The target is the bacterial large ribosomal subunit protein uL24.

Target sequence: MKQFRIHKDDKVMVIAGKDKGKIGKVLKILRNKDRILVEKVNVAKRHVRPNPYRQQPGGIIEKEMPLHVSNVMVVCDACAKPTKVGYRYTEDGKKVRFCKKCNEIID

Starting binder: GEEEEDAEPTEEMRRGLDELYDIDNDEAFFRIIAAANEEVYAEEEEEEDEERIEAKQRRNARARYRYFRAYLAAQ

In silico complex, binder last:
């Protein structure tokens, strides 16, 4: 199984796509698809036609669409910049992430 | 179909993109990302439906892979 460098509630910056440069919080991780949902990023507007025959009123629905994990980078709080994430083990044997730019541990 | 569907990444492409993430040259990494982004998202578009958004993300991944391979060949 592939381990994700990005966790729920991480602060990430979009580095590709129409939302490049936006920063948001990870709302959900879709591990089976290598995708994440980022707050207020990759928002799609879906125009739903009225369908009186099925009692469906029309309108515009907004929702965050899944974003491929390769399109974002974790923002390190210490560096305030997007950074690559490394892994290391604590003395307890727990695998933790760290910022490759400043070597601070990322929760 | 009329056009080749925007295919899911191949296993080879996925491995290549993981290698790109792990390269030890940040300048090259961001240059590759920027080139692919410019190729796929050159024009700013209005809000799009779900299918078009996903297709562009797949095209972007494919472009990154192509630029990364070109970078490796130039080493």

Nothing here has been measured: all structures and effects on binding are computed predictions.

## Trial 1: positions 14, 47, 64

With the binder mutations arginine 14 to lysine, glutamate 47 to lysine and arginine 64 to proline, the interface is predicted to weaken. The variant cannot be placed reliably, so its contacts are unknown. Originally, Arg14 pairs with target Asp34, Glu47 rests against target Lys45, and Arg64 hydrogen-bonds to target Ser70 and Asn71. Proline cannot donate those bonds and may distort helix 3, though any of the mutations could contribute.

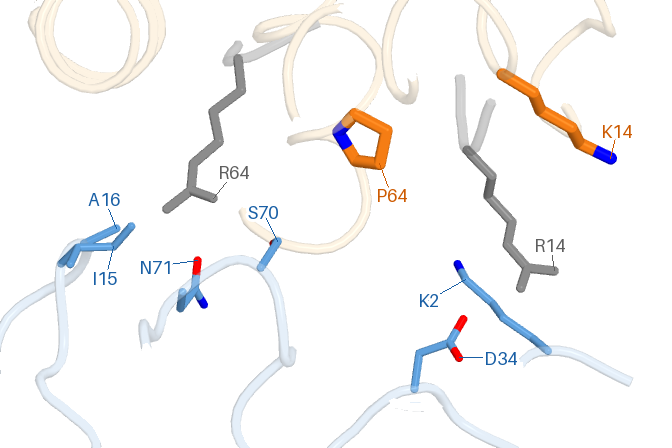
Arginine 64 to proline and arginine 14 to lysine (old gray, new orange), overlaid on the earlier pose near target Asp34, Ser70 and Asn71 (blue). The close-ups each come from a single predicted structure, whose polar contacts are dashed; the text counts only contacts that most of the models share.

## Trial 2: positions 23, 53, 60

Here's what isoleucine 23 to leucine, isoleucine 53 to leucine and asparagine 60 to alanine do: they leave predicted affinity about the same. Leu23 keeps a backbone hydrogen bond to target Lys84, Leu53 still covers target Ala44, and position 60 stays marginal. Binder Tyr21 loses contacts with target Lys84 and Val85 at no apparent net cost.

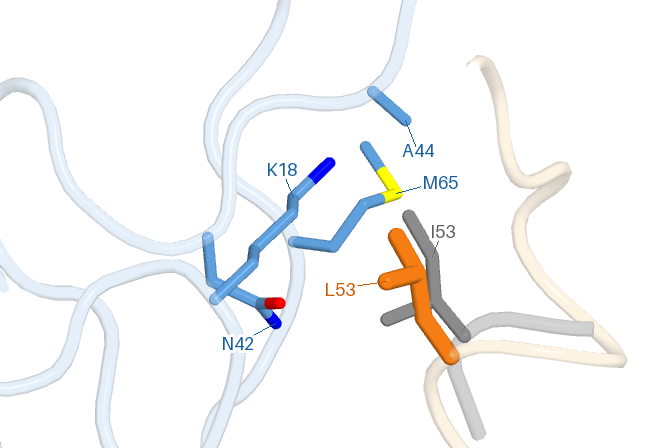
Isoleucine 53 to leucine, near target Ala44 and Met65.

## Trial 3: positions 37, 47, 64

If asparagine 37 to tyrosine, glutamate 47 to alanine and arginine 64 to tyrosine are tested together, they are expected to trail the starting design. No dependable pose emerges. Asn37 originally lies against target Ala16 and hydrogen-bonds to the Gly17 backbone. Bulky rings may fit poorly there and at Arg64's polar site, but the effects cannot be separated.

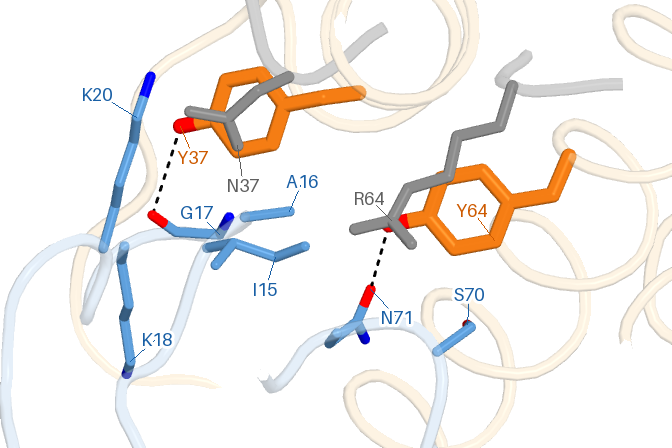
Arginine 64 to tyrosine and asparagine 37 to tyrosine, near target Ala16, Gly17, Ser70 and Asn71.

## Trial 4: positions 14, 20, 22

The sequence containing arginine 14 to threonine, leucine 20 to tryptophan and aspartate 22 to glutamine is predicted to bind about as tightly as the start. Helix 1 gives up salt bridges to target Asp34 and Arg5, while Trp20 only grazes target Ser70. Those bridges probably contribute little, as is common where water competes for charged groups.

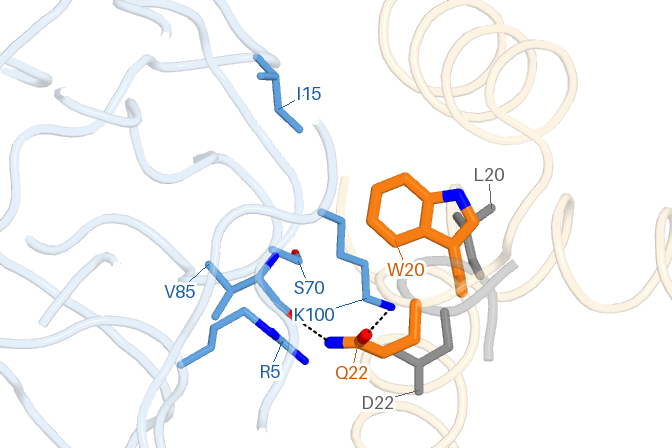
Aspartate 22 to glutamine and leucine 20 to tryptophan, near target Arg5 and Ser70.

## Trial 5: position 50

With glutamate 50 to tyrosine, the modelled interface is neither stronger nor weaker. This helix 3 residue stays against target Met65 but loses its salt bridge to target Lys63. Elsewhere, binder Glu54 pairs with target Arg35 and binder Ala61 meets target His68, perhaps compensating. The start remains the best design so far.

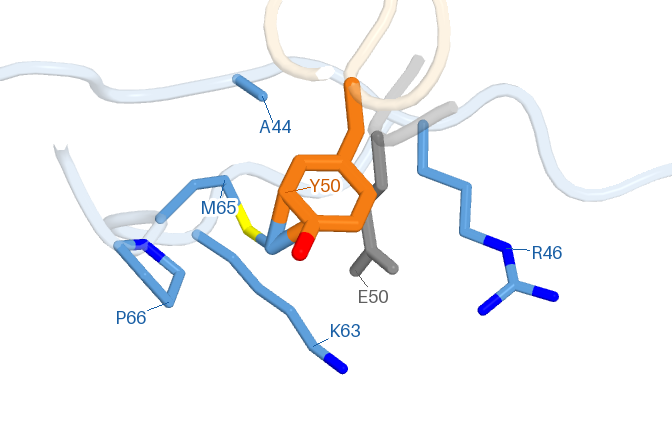
Glutamate 50 to tyrosine, near target Lys63 and Met65.

## Trial 6: position 61

Changing alanine 61 to isoleucine raises predicted affinity greatly. Alanine makes no lasting contact from this spot on helix 3, whereas isoleucine packs against target His68. The larger hydrophobic side chain probably fills space that a methyl group leaves open.

Binder Ile33, Asn37 and Gln57 also gain contacts with target Ala16, Gly17 and Asn71, respectively, although binder Phe29 leaves target Met73. This suggests a better fit across helices 2 and 3. Ile61 is carried forward.

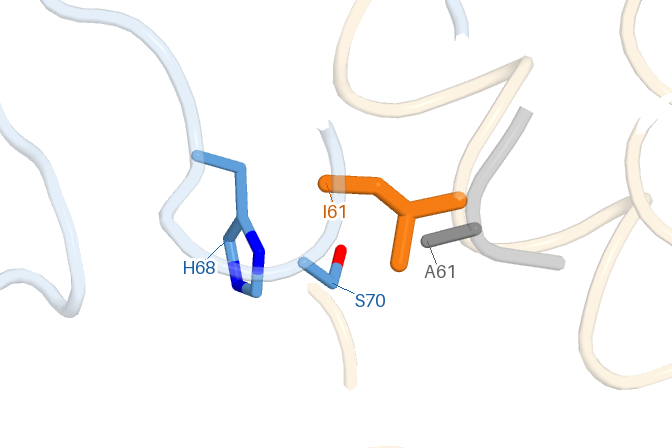
Alanine 61 to isoleucine, near target His68 and Ser70.

## Trial 7: position 48

If glutamate 48 to aspartate is tested, it is expected to come out level with the best design so far. This loop residue only skims target Lys18, Ala44 and Lys45, and the shorter acid just brushes Lys18, so little seems at stake. It is not kept.

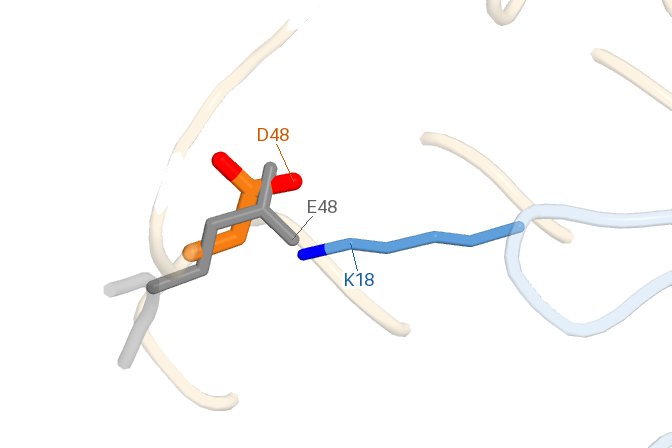
Glutamate 48 to aspartate, near target Lys18.

## Trial 8: positions 30, 48, 60

The sequence containing phenylalanine 30 to arginine, glutamate 48 to aspartate and asparagine 60 to leucine is predicted to bind far more loosely. Arg30 abandons phenylalanine's packing against target Met73, binder Ile33 loses target Ala16, and Leu60 remains peripheral. Asp48 gains a salt bridge to target Lys18 and a backbone hydrogen bond to target Lys45, without rescuing the design. Lost hydrophobic packing on helix 2 is the likeliest cause, though it is not isolated.

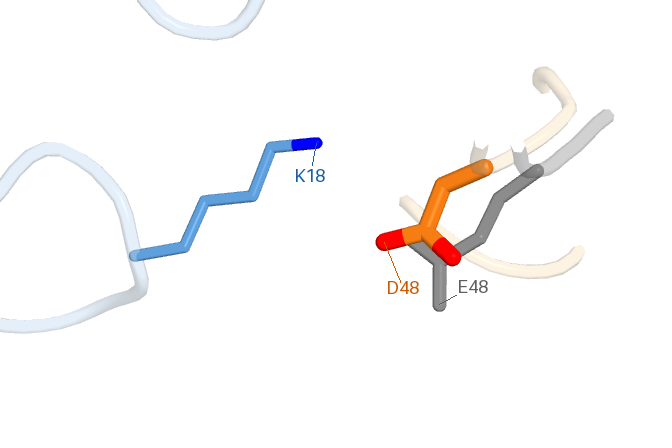
Glutamate 48 to aspartate, beside target Lys18.

## Trial 9: position 64

With arginine 64 to lysine, the predicted interface becomes weaker. Lysine keeps the charge and still hydrogen-bonds to target Ser70 and Asn71, so local contacts do not explain the drop. Contacts shift elsewhere, with some gains, but binder Phe29 and Ile33 lose target Ile15 and Ala16, respectively. Arginine's broad, flat tip may seat the binder better.

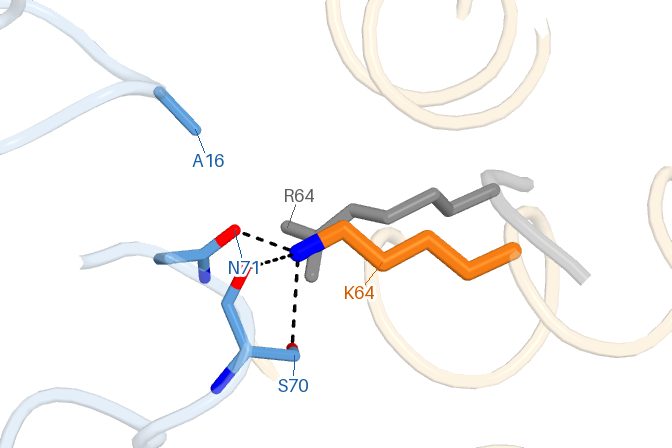
Arginine 64 to lysine, near target Ala16, Ser70 and Asn71.

## Trial 10: positions 22, 37, 48

Here's what aspartate 22 to methionine, asparagine 37 to aspartate and glutamate 48 to aspartate do: they raise predicted affinity. On helix 2, Asp37 retains contact with target Ala16 and the hydrogen bond to Gly17, while adding a salt bridge to target Lys20. Met22 gives up the bridge to target Arg5, Asp48 has no stable partner, and binder Asp26 loses its bridge to target Lys84.

Asp37 plausibly helps by adding complementary charge with little change in shape, and Asp48 alone was neutral. Still, the credit cannot be assigned to one mutation. All three are carried forward.

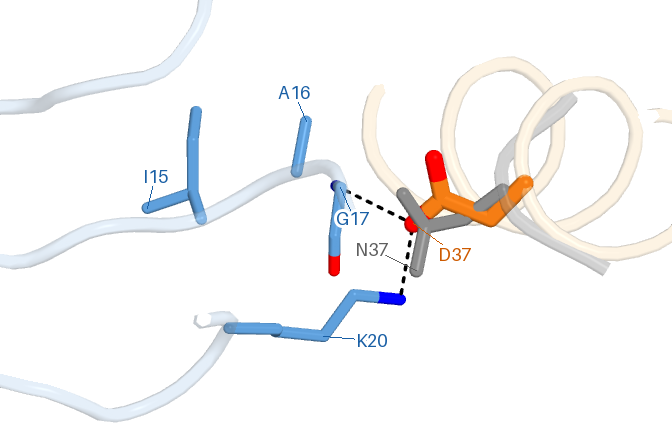
Asparagine 37 to aspartate, near target Ala16, Gly17 and Lys20.

## Trial 11: position 64

If arginine 64 to isoleucine is tested, it is expected to fall behind the best design so far. The short, nonpolar side chain hardly reaches target Ser70 and Asn71 and cannot hydrogen-bond to them. Helix 2 also loses packing against target Ile15, Ala16 and Lys18, and new polar contacts elsewhere apparently fail to compensate.

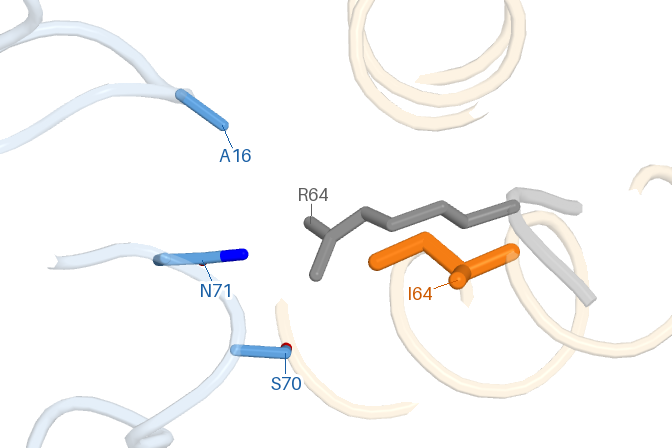
Arginine 64 to isoleucine, near target Ser70 and Asn71.

## Trial 12: positions 21, 45, 50

The sequence containing tyrosine 21 to glutamine, glutamate 45 to aspartate and glutamate 50 to leucine is predicted to bind much more loosely. On helix 1, Tyr21 lies against target Arg5 and Lys84 and hydrogen-bonds to target Lys84 and Val85, whereas Gln21 makes only glancing contact. Leu50 trades a salt bridge with target Arg46 for packing against target Pro66, and Asp45 scarcely engages. Losing the ring is a likely contributor.

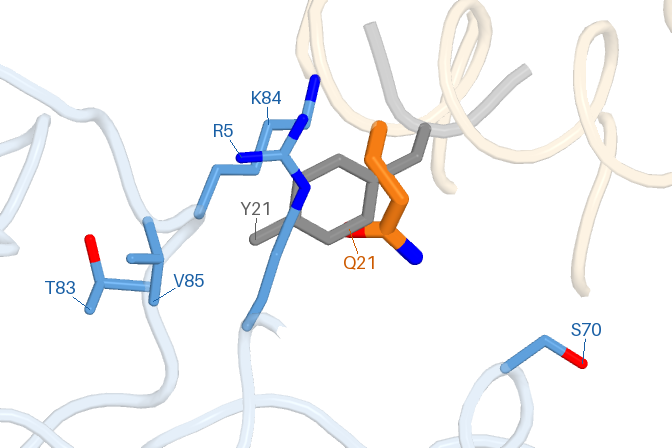
Tyrosine 21 to glutamine, near target Arg5, Lys84 and Val85.

## Trial 13: positions 20, 30, 64

With leucine 20 to tryptophan, phenylalanine 30 to leucine and arginine 64 to histidine, the modelled interface becomes far weaker. The pose is too uncertain to read. Leu20 was peripheral, so the more likely causes are disruption of Phe30's packing against target Ile15 and Met73 and loss of Arg64's hydrogen bonds.

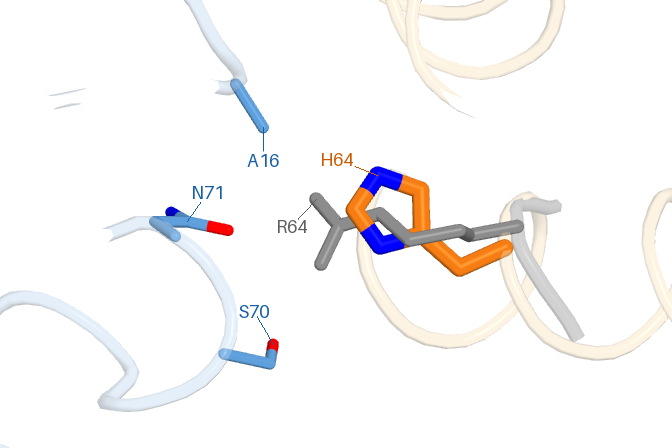
Arginine 64 to histidine, overlaid on the earlier pose near target Ser70 and Asn71.

## Trial 14: position 21

Changing tyrosine 21 to aspartate lowers predicted affinity. Asp21 keeps its backbone hydrogen bond to target Lys84 and forms a salt bridge with target Arg5, but binder Asp18 loses its own bridge to that arginine. Packing against target Lys84 and the bond to the Val85 backbone also vanish. The acid seems merely to replace an existing charge pair while sacrificing tyrosine's surface and reach.

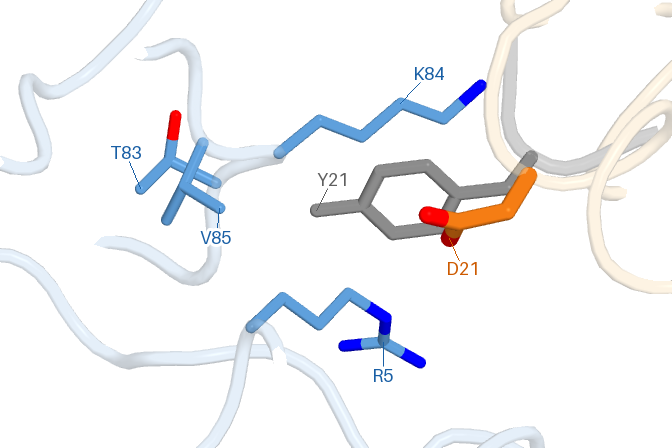
Tyrosine 21 to aspartate, near target Arg5, Lys84 and Val85.

## Trial 15: positions 21, 41, 45

If tyrosine 21 to isoleucine, tyrosine 41 to asparagine and glutamate 45 to aspartate are tested together, they are expected to trail the best design so far. Ile21 shifts to target Val69 and Ser70, Asn41 loses tyrosine's packing against target Gly17 and Lys18, and Asp45 stays unengaged. Binder Ile33 also leaves target Ile15 and Ala16. Either missing ring could be responsible.

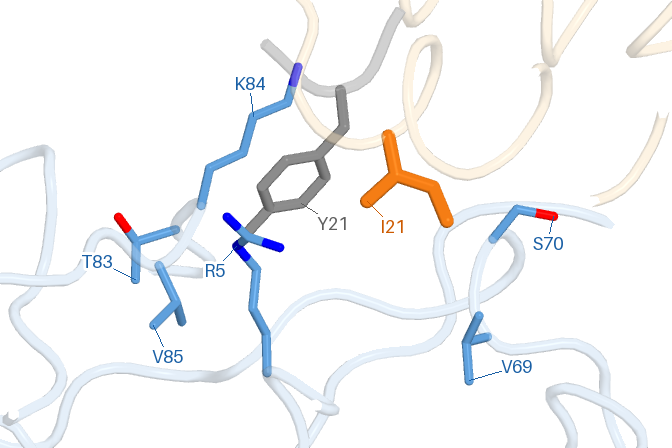
Tyrosine 21 to isoleucine, near target Val69, Ser70 and Lys84.

## Trial 16: positions 18, 21, 64

The sequence containing aspartate 18 to glutamate, tyrosine 21 to lysine and arginine 64 to asparagine is predicted to bind far more loosely. There is no trustworthy pose. Glu18 preserves the charge that paired with target Arg5, but Lys21 could repel target Arg5 and Lys84, and Asn64 may be too short for arginine's hydrogen bonds.

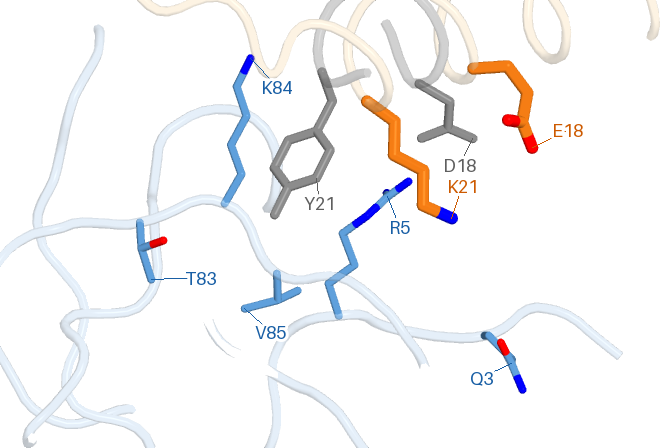
Tyrosine 21 to lysine and aspartate 18 to glutamate, overlaid on the earlier pose near target Arg5 and Lys84.

## What the predictions favor

The best design overall comes from trial 10. It carries Met22, Asp37, Asp48 and Ile61, and is predicted to bind far better than the start.

Final binder: GEEEEDAEPTEEMRRGLDELYMIDNDEAFFRIIAAADEEVYAEEEEEDDEERIEAKQRRNIRARYRYFRAYLAAQ

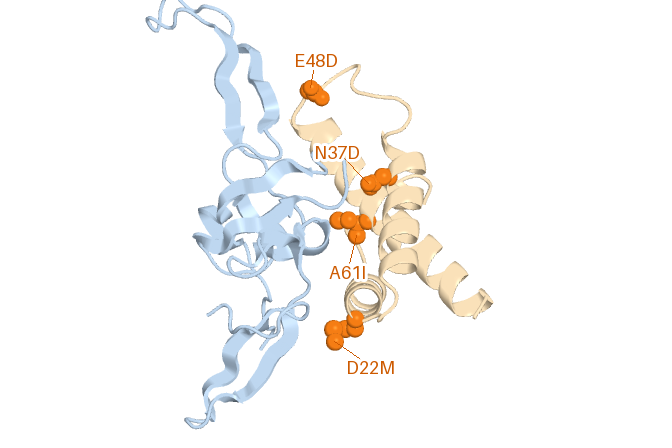
The final complex, with the target pale blue, the binder pale orange and the mutated side chains as orange spheres.

On helix 3, the predictions favor a larger hydrophobic residue, isoleucine, at position 61 against target His68, and arginine at 64 for target Ser70 and Asn71. On helix 1, they favor tyrosine at 21, packing against target Arg5 and Lys84 and reaching the Val85 backbone.

The evidence for helix 2 comes from combined mutations. It points to Phe30 against target Ile15 and Met73, a small acid at 37 near target Lys20, and Tyr41 over target Gly17 and Lys18. Binder Phe29, Ile33 and Gln57 also line the interface but were never varied.

Avoid replacing binder Tyr21 or Arg64, even with lysine at 64, and be wary of removing helix 2's aromatic rings. Binder positions 14, 22, 48 and 50 are more forgiving, and a new salt bridge should not be expected to make up for lost packing.